Client: My target is a flavin-nucleotide-binding protein from Coriobacteriia: MAVMPKEVQDAFNQMKNVVLATSTPDGVPNVDPMGMKKVIDAETVYISDQFFNKTLANLKENQKVAITFWGDEGAYQIHGTATYINEGEQFEELKAWVDGCFAAMGAPITAKGGVLVHVDELFTCLPGPNAGAKLA

My starting binder is a nanobody: EVQLVESGGGLVQPGGSLTLSCAASGFTESSILMAWYRQAPGKKRELVAGIMFFGLTRYDDSVKGRFTISRDNAKNSVYLQMNSLRAEDTAVYYCARDDPRRLRGFELVWGQGTLVTVSS

This is the structural model for those sequences.
Amino acid sequence: MAVMPKEVQDAFNQMKNVVLATSTPDGVPNVDPMGMKKVIDAETVYISDQFFNKTLANLKENQKVAITFWGDEGAYQIHGTATYINEGEQFEELKAWVDGCFAAMGAPITAKGGVLVHVDELFTCLPGPNAGAKLA
Amino acid sequence: EVQLVESGGGLVQPGGSLTLSCAASGFTESSILMAWYRQAPGKKRELVAGIMFFGLTRYDDSVKGRFTISRDNAKNSVYLQMNSLRAEDTAVYYCARDDPRRLRGFELVWGQGTLVTVSS
């Protein structure tokens, strides 16, 4: 159980993409870049599903995930536990945000679901003597 | 709150070019969507071009090939390069972005507008 510092929450929201890593139960990895994402609170982030394929298949069998994201002033890795959602009030509000963004630019793309990722551990990925150190 | 400030509008002859700019301030969170809309007198505000933070763009058919949207995420800014301008491009142009702090659903934040007049 980890609480993200505010600077990490800001970084998650500000990066162009985050990379979501999932795997099969026997460890075959999959990674995809994800642009439609946001911090929910200090312990939870959200990634929207428009076009999941292997990622969705993996999440059905293995809810352990990693997320990495980086920029000029920080690089981070989250180890987390994923919950896929495609119904309920929280999902409908997140879907409205995603669908609204695409609709506002005239794109015929909608969210079919999304992933709430609970942060279990947080690490720095910045190069240097503390590379890979646990932050929370 | 985020404030959006457009610039670059003005009077231009048909066939001319203008570059519109829009800067955002007020908080550090980046919008996923940035867009340009326009509104001619007596008409509804309509999408001109949109760009997602991750690079996906779309254009209204009437401006494809003539207008180019771009964004500078470090400066929290969006631009519209308008080439081969026509009289029908005359409108107030508005910068818009999604509000990442919204409590429910989807909401656009709007700038004040910048007038573009294309006239002989």

How does it sit on the target?

Consultant: All the structures and binding outcomes here come from computation, not measurement. Numbering runs sequentially along each chain, without an antibody scheme.

The binder covers a largely nonpolar helical stretch of the target, from Trp97 to Met105, using Ile32 and Leu33 of CDR1, Met52 and Leu56 of CDR2, Phe106 of CDR3 and framework Leu47. Binder Phe53 rests against target residues Gln14 to Lys16, and binder Phe54 against target Gly35, Met36 and Phe102. Among the polar contacts, binder Asp98 hydrogen-bonds to target Trp97, and binder Arg104 forms salt bridges with target Glu89 and Glu93.

Client: Is the F53W candidate worth pursuing for binding?

Consultant: No, it is predicted to bind worse. Binder Phe53 lies against target Gln14, Met15 and Lys16, whereas the tryptophan version has no reliable placement on the target. The larger ring may be hard to accommodate there.

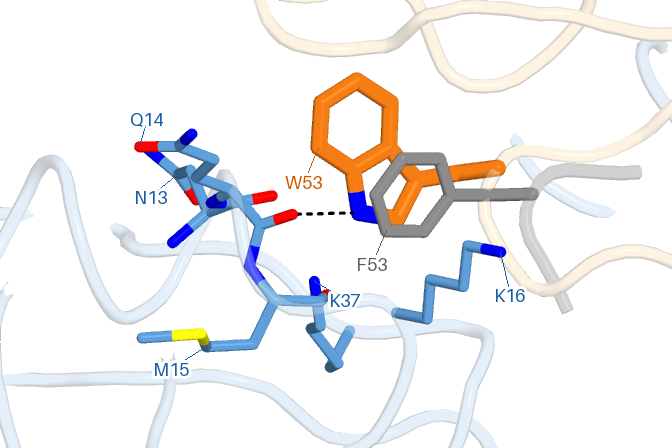
F53W near target Asn13 to Lys16 and Lys37, with the old side chain gray, the new one orange and target residues blue. Dashes in these pictures mark polar contacts in a single prediction; the discussion ignores those that don't recur across predictions.

Client: Does T57Y reduce the binder's affinity?

Consultant: No, it raises the predicted affinity, and this becomes the working design. Either residue at this CDR2 position only grazes target Met105. Elsewhere, binder Leu33 gains contact with target Ala104, while binder Arg58 loses its hydrogen bond to the target's Met105 backbone and binder Arg104 its salt bridge to target Glu89. These contacts don't explain the gain.

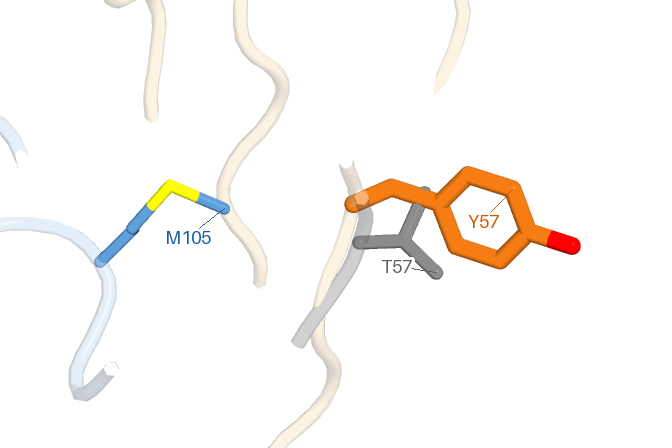
T57Y beside target Met105.

Client: Up, down, or flat: binding after L108F?

Consultant: Far down, in the prediction. Leu108 in the binder's CDR3 touches target Ala104, and with phenylalanine no dependable complex emerges. A rigid aromatic ring probably fits poorly so close to the helix.

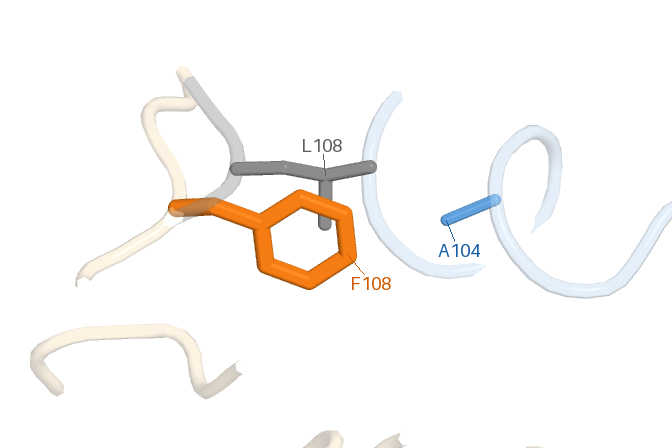
L108F beside target Ala104.

Client: Compare Y57W/F106W with the working design: which binds more tightly?

Consultant: The working design, by a wide predicted margin. Binder Tyr57 only brushes target Met105, but binder Phe106 sits against target Trp97, Gly100 and Cys101. With both replaced, the binder's placement is uncertain. Crowding at position 106 is plausible, though the two changes can't be separated.

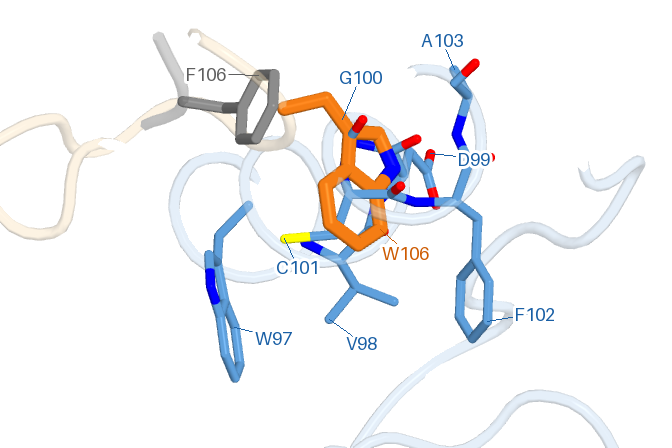
F106W with target Trp97 to Ala103, the two designs superimposed.

Client: Is R58K worth pursuing?

Consultant: No, its modelled binding is weaker. Arg58 in the binder's CDR2 lies along target Met105, Gly106 and Ala107 and hydrogen-bonds to the Gly106 backbone. Lysine keeps only the Met105 contact. Since the positive charge is preserved, arginine's reach and flat hydrogen-bonding tip seem to matter.

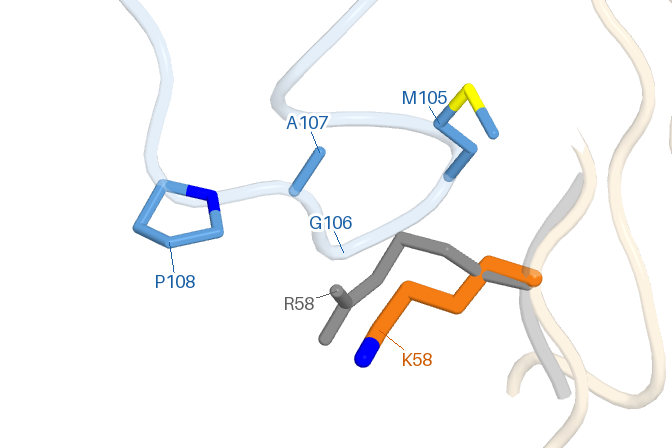
R58K beside target Met105 to Pro108.

Client: Does G105F reduce affinity for the target?

Consultant: Yes, the expected affinity falls steeply. Gly105 in the binder's CDR3 skims target Glu93, Ala96 and Trp97, and the phenylalanine candidate has no convincing docked arrangement. A bulky ring there may collide with the helix or reshape the loop.

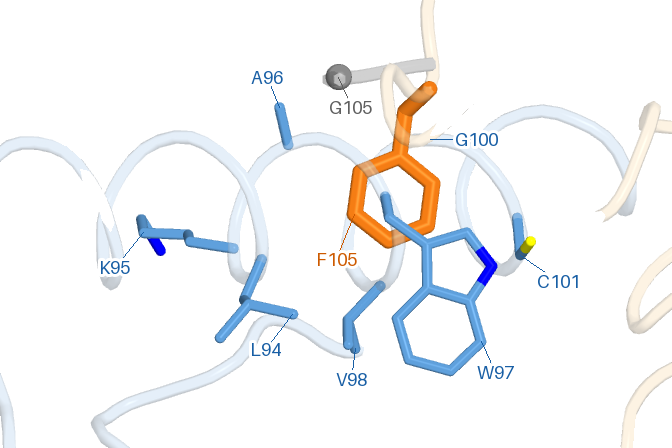
G105F with target residues including Ala96 and Trp97, the two designs superimposed.

Client: Is binding up, down, or flat after L33I/L108F?

Consultant: Sharply down, as computed. Binder Leu33 touches target Cys101, Ala104 and Met105, and binder Leu108 also meets that alanine. The candidate can't be placed reliably. L108F alone fares badly too, so this says little about isoleucine at 33.

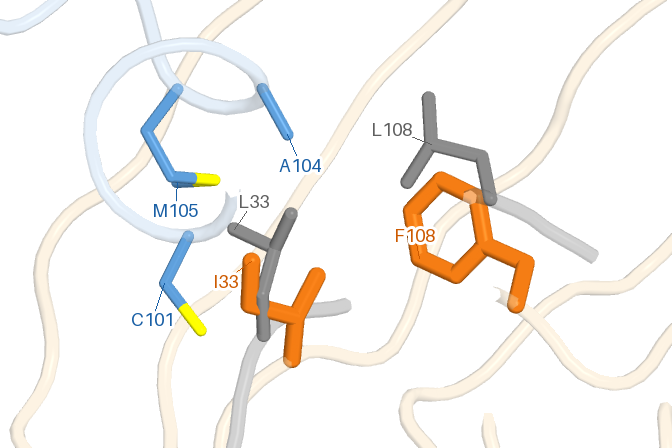
L33I/L108F beside target Cys101, Ala104 and Met105.

Client: Which binds more tightly, the R58Y candidate or the working design?

Consultant: The working design is predicted to bind far more tightly. Like lysine, tyrosine keeps target Met105 but gives up Gly106, Ala107 and the backbone hydrogen bond. Binder Ile32 and Leu33 also lose some helix contact, and binder Glu29 approaches the like-charged target Asp10. Gains by binder Phe54 with target Phe102 and binder Arg104 with target Glu89 apparently don't compensate.

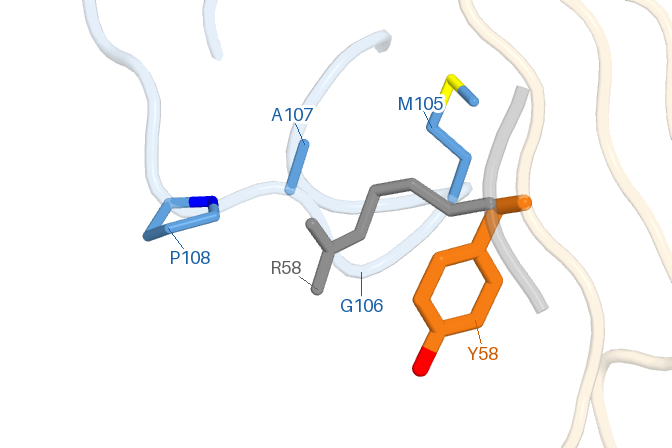
R58Y beside target Met105 to Pro108.

Client: Is I32F worth pursuing?

Consultant: Not for binding, which is predicted to stay about the same, so Ile32 remains. Both side chains touch target Met36 and Trp97, and phenylalanine trades target Cys101 for Lys37. Binder Met52 also gains target Met36, and binder Phe106 gains target Ala104. The site seems to accept a larger nonpolar group without rewarding it.

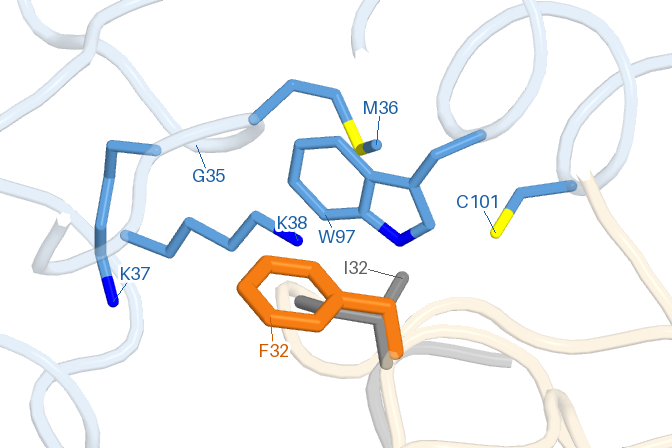
I32F among target Gly35 to Lys38, Trp97 and Cys101.

Client: Does F54D lower the affinity?

Consultant: Yes, the computed drop is large. Binder Phe54 covers target Lys16, Gly35 and Met36, while aspartate leaves the binding mode unresolved. Despite the nearby lysine, a short, charged group that is costly to strip of water is probably a poor substitute for the ring.

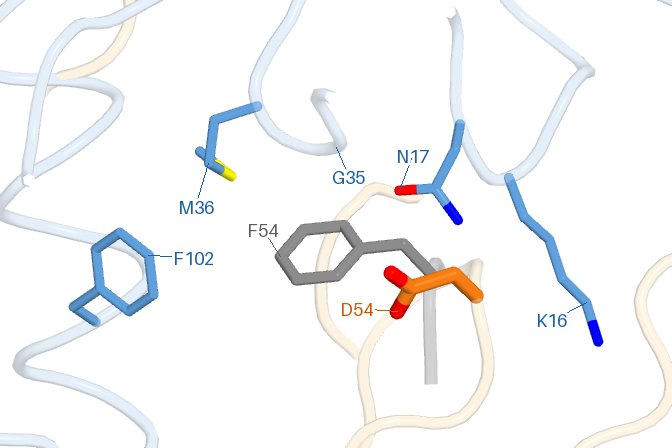
F54D with target Lys16, Asn17, Gly35, Met36 and Phe102, the two designs superimposed.

Client: Up, down, or flat after M52Q?

Consultant: Predicted binding is far down. Binder Met52 nestles against target Cys101, Phe102 and Met105, and glutamine yields no trustworthy complex. The two side chains are similar in length, so the likely problem is putting a polar amide into a greasy patch.

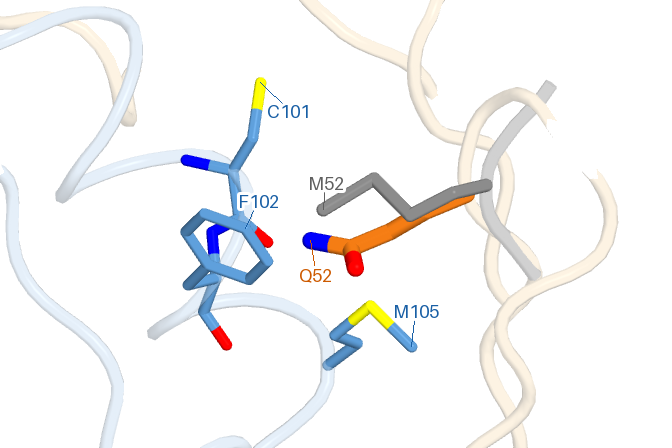
M52Q with target Cys101, Phe102 and Met105, the two designs superimposed.

Client: Compare L33F/F53T with the working design: which holds the target more tightly?

Consultant: The L33F/F53T candidate, in the prediction, so both changes carry forward alongside T57Y. Binder Phe33 meets the same target residues as leucine: Cys101, Ala104 and Met105. Binder Thr53 only brushes target Asn13 to Lys16 and Lys37, giving up phenylalanine's close packing.

Around them, binder Ser30 gains target Asn13, binder Phe54 gains target Phe102, and framework Asn73 hydrogen-bonds to the target's Gln14 backbone. Binder Tyr37, Leu47 and Arg58 lose their contacts with target Ala104, Met105 and Ala107, respectively. This pair alone can't show which change helps.

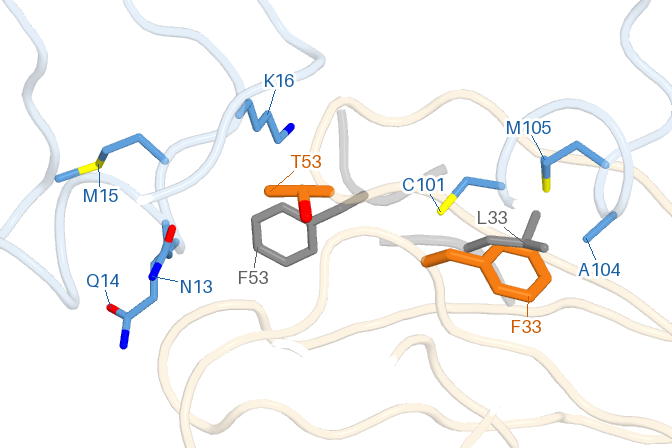
L33F/F53T with target Asn13 to Lys16, Cys101, Ala104 and Met105.

Client: Is the reversal F33L worth pursuing?

Consultant: Not for binding; the prediction is essentially unchanged, and Phe33 stays. Leucine keeps target Cys101 and Met105 but not Ala104. Binder Tyr37 and Leu47 recover their contacts, while binder Phe54 and Asn73 lose some packing. Because this candidate retains Thr53, F53T looks like the source of the previous gain, perhaps because a smaller residue lets its neighbors settle closer to the target.

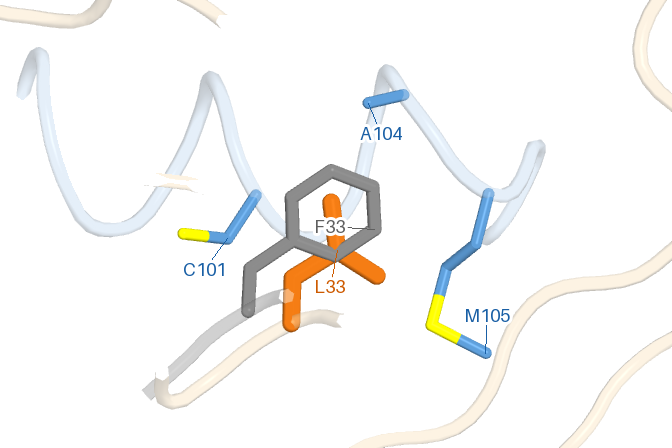
F33L beside target Cys101, Ala104 and Met105.

Client: Does Y57M/R102Y reduce affinity?

Consultant: Yes, the modelled affinity is much lower. Binder Tyr57 has only glancing contact with target Met105, and Arg102 in CDR3 hydrogen-bonds through its backbone to target Lys38. The candidate has no well-defined position on the target. A backbone bond doesn't itself require arginine, so the contacts give no clear cause, and either change could be responsible.

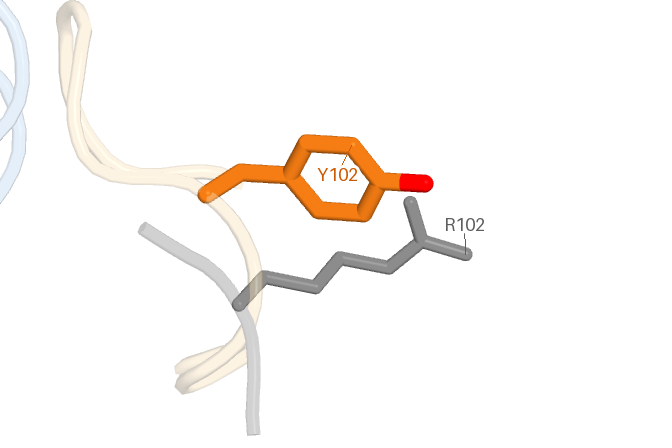
R102Y with the two designs superimposed and no target residue near enough to draw.

Client: Binding after I32S: up, down, or flat?

Consultant: Down, by a large predicted margin. Binder Ile32 spans target Met36 and Trp97, and with serine no credible fit appears. A small hydroxyl-bearing side chain probably can't cover these hydrophobic partners as isoleucine or phenylalanine does.

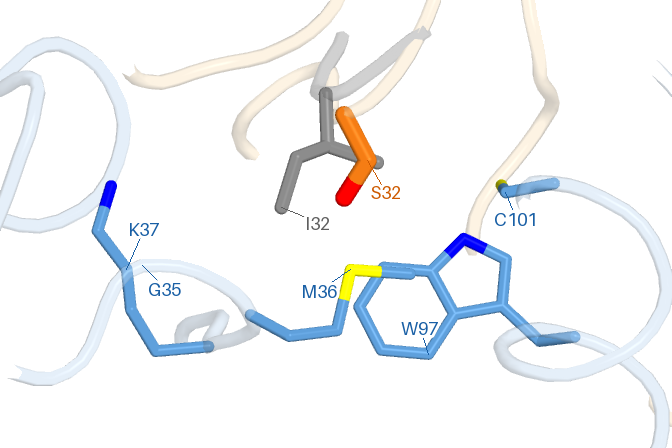
I32S with target Gly35 to Lys37, Trp97 and Cys101, the two designs superimposed.

Client: Between G105D and the working design, which binds more tightly?

Consultant: The G105D candidate is predicted to, and it becomes the working design. Binder Gly105 skims target Glu93, Ala96 and Trp97, whereas aspartate makes no consistent target contact. However, binder Leu103 now lies against target Glu93, Leu94 and Trp97. Binder Phe54 loses target Lys16, and binder Arg102 loses its bond to target Lys38.

The benefit looks indirect. Aspartate may face the solvent and favor a loop shape that presents Leu103, which bulky, nonpolar phenylalanine might not allow.

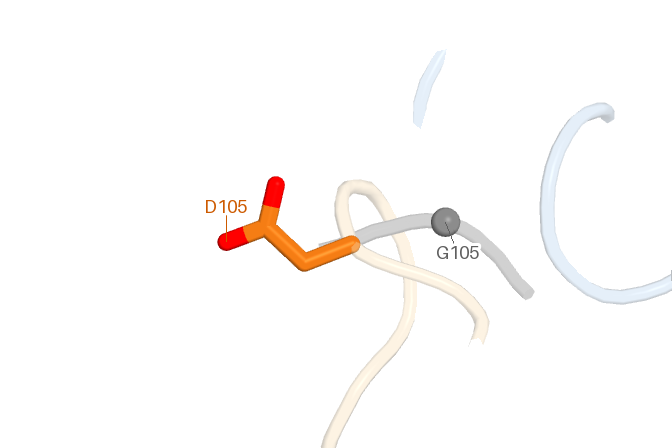
G105D with the two designs superimposed and no target residue near enough to draw.

Client: Is F106Y/L108I worth pursuing for binding?

Consultant: No, it is expected to bind far worse. Binder Phe106 rests on target Trp97, Gly100 and Cys101, and binder Leu108 on target Ala104. With both changed, the docking is unreliable. The added hydroxyl or the shifted branch may disturb a snug fit, but neither is tested alone.

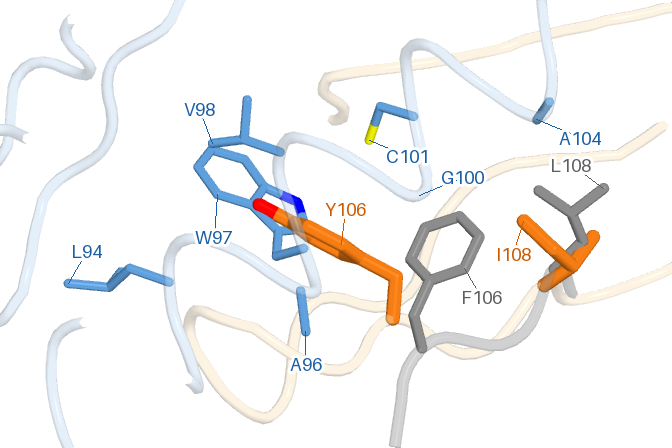
F106Y/L108I with target residues including Trp97, Gly100, Cys101 and Ala104, the two designs superimposed.

Client: Does I32A reduce the binder's affinity?

Consultant: Yes, it reduces the predicted affinity. Alanine still touches target Met36 and Trp97 but loses isoleucine's contact with Cys101, and a new salt bridge from binder Glu29 to target Lys38 apparently doesn't make up for that. Together with the serine and phenylalanine results, this suggests position 32 needs both nonpolar character and sufficient bulk.

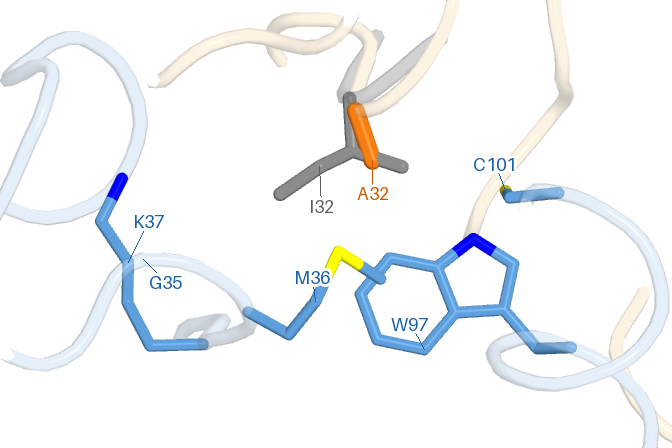
I32A among target Gly35 to Lys37, Trp97 and Cys101.

Client: Which design ranks best overall?

Consultant: The one carrying L33F/F53T/T57Y/G105D, which has a confidently modelled interface and is predicted to bind far better than the start.

Its sequence is: EVQLVESGGGLVQPGGSLTLSCAASGFTESSIFMAWYRQAPGKKRELVAGIMTFGLYRYDDSVKGRFTISRDNAKNSVYLQMNSLRAEDTAVYYCARDDPRRLRDFELVWGQGTLVTVSS

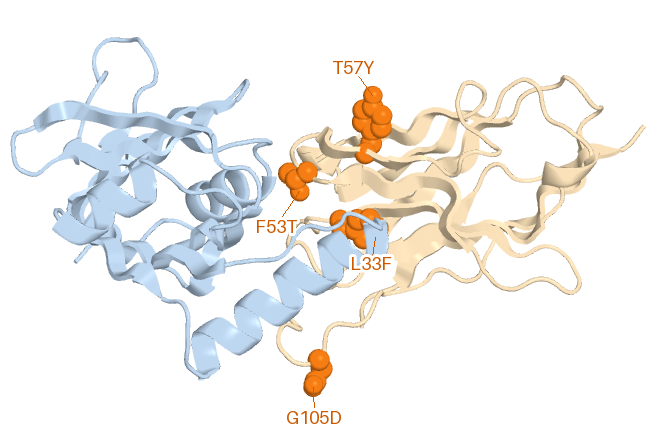
The whole final complex, with the target pale blue, the binder pale orange and side chains that differ from the start as orange spheres.

Client: What does this target want from a binder?

Consultant: The predictions favor well-fitted nonpolar coverage of target Met36 and the helix from Trp97 to Met105. On the binder, that means isoleucine or phenylalanine at 32, leucine or phenylalanine at 33, and Met52, Phe54 and Leu108. Binder Leu103 and Phe106 join that surface, though neither is changed on its own.

Around this core, binder position 58 does better with arginine than with lysine or tyrosine, although the final model retains only its contact with target Met105. Binder Asn73, Asp98 and Arg104 supply polar links to target Gln14, Trp97 and the Glu89 and Glu93 pair, respectively. The predictions also favor binder Thr53, Tyr57 and Asp105, which hardly touch the target, so positions at the edge deserve attention.

They argue against polar side chains at binder positions 32, 52 and 54, shrinking 32 to alanine, tryptophan at 53, and phenylalanine at 105 or 108.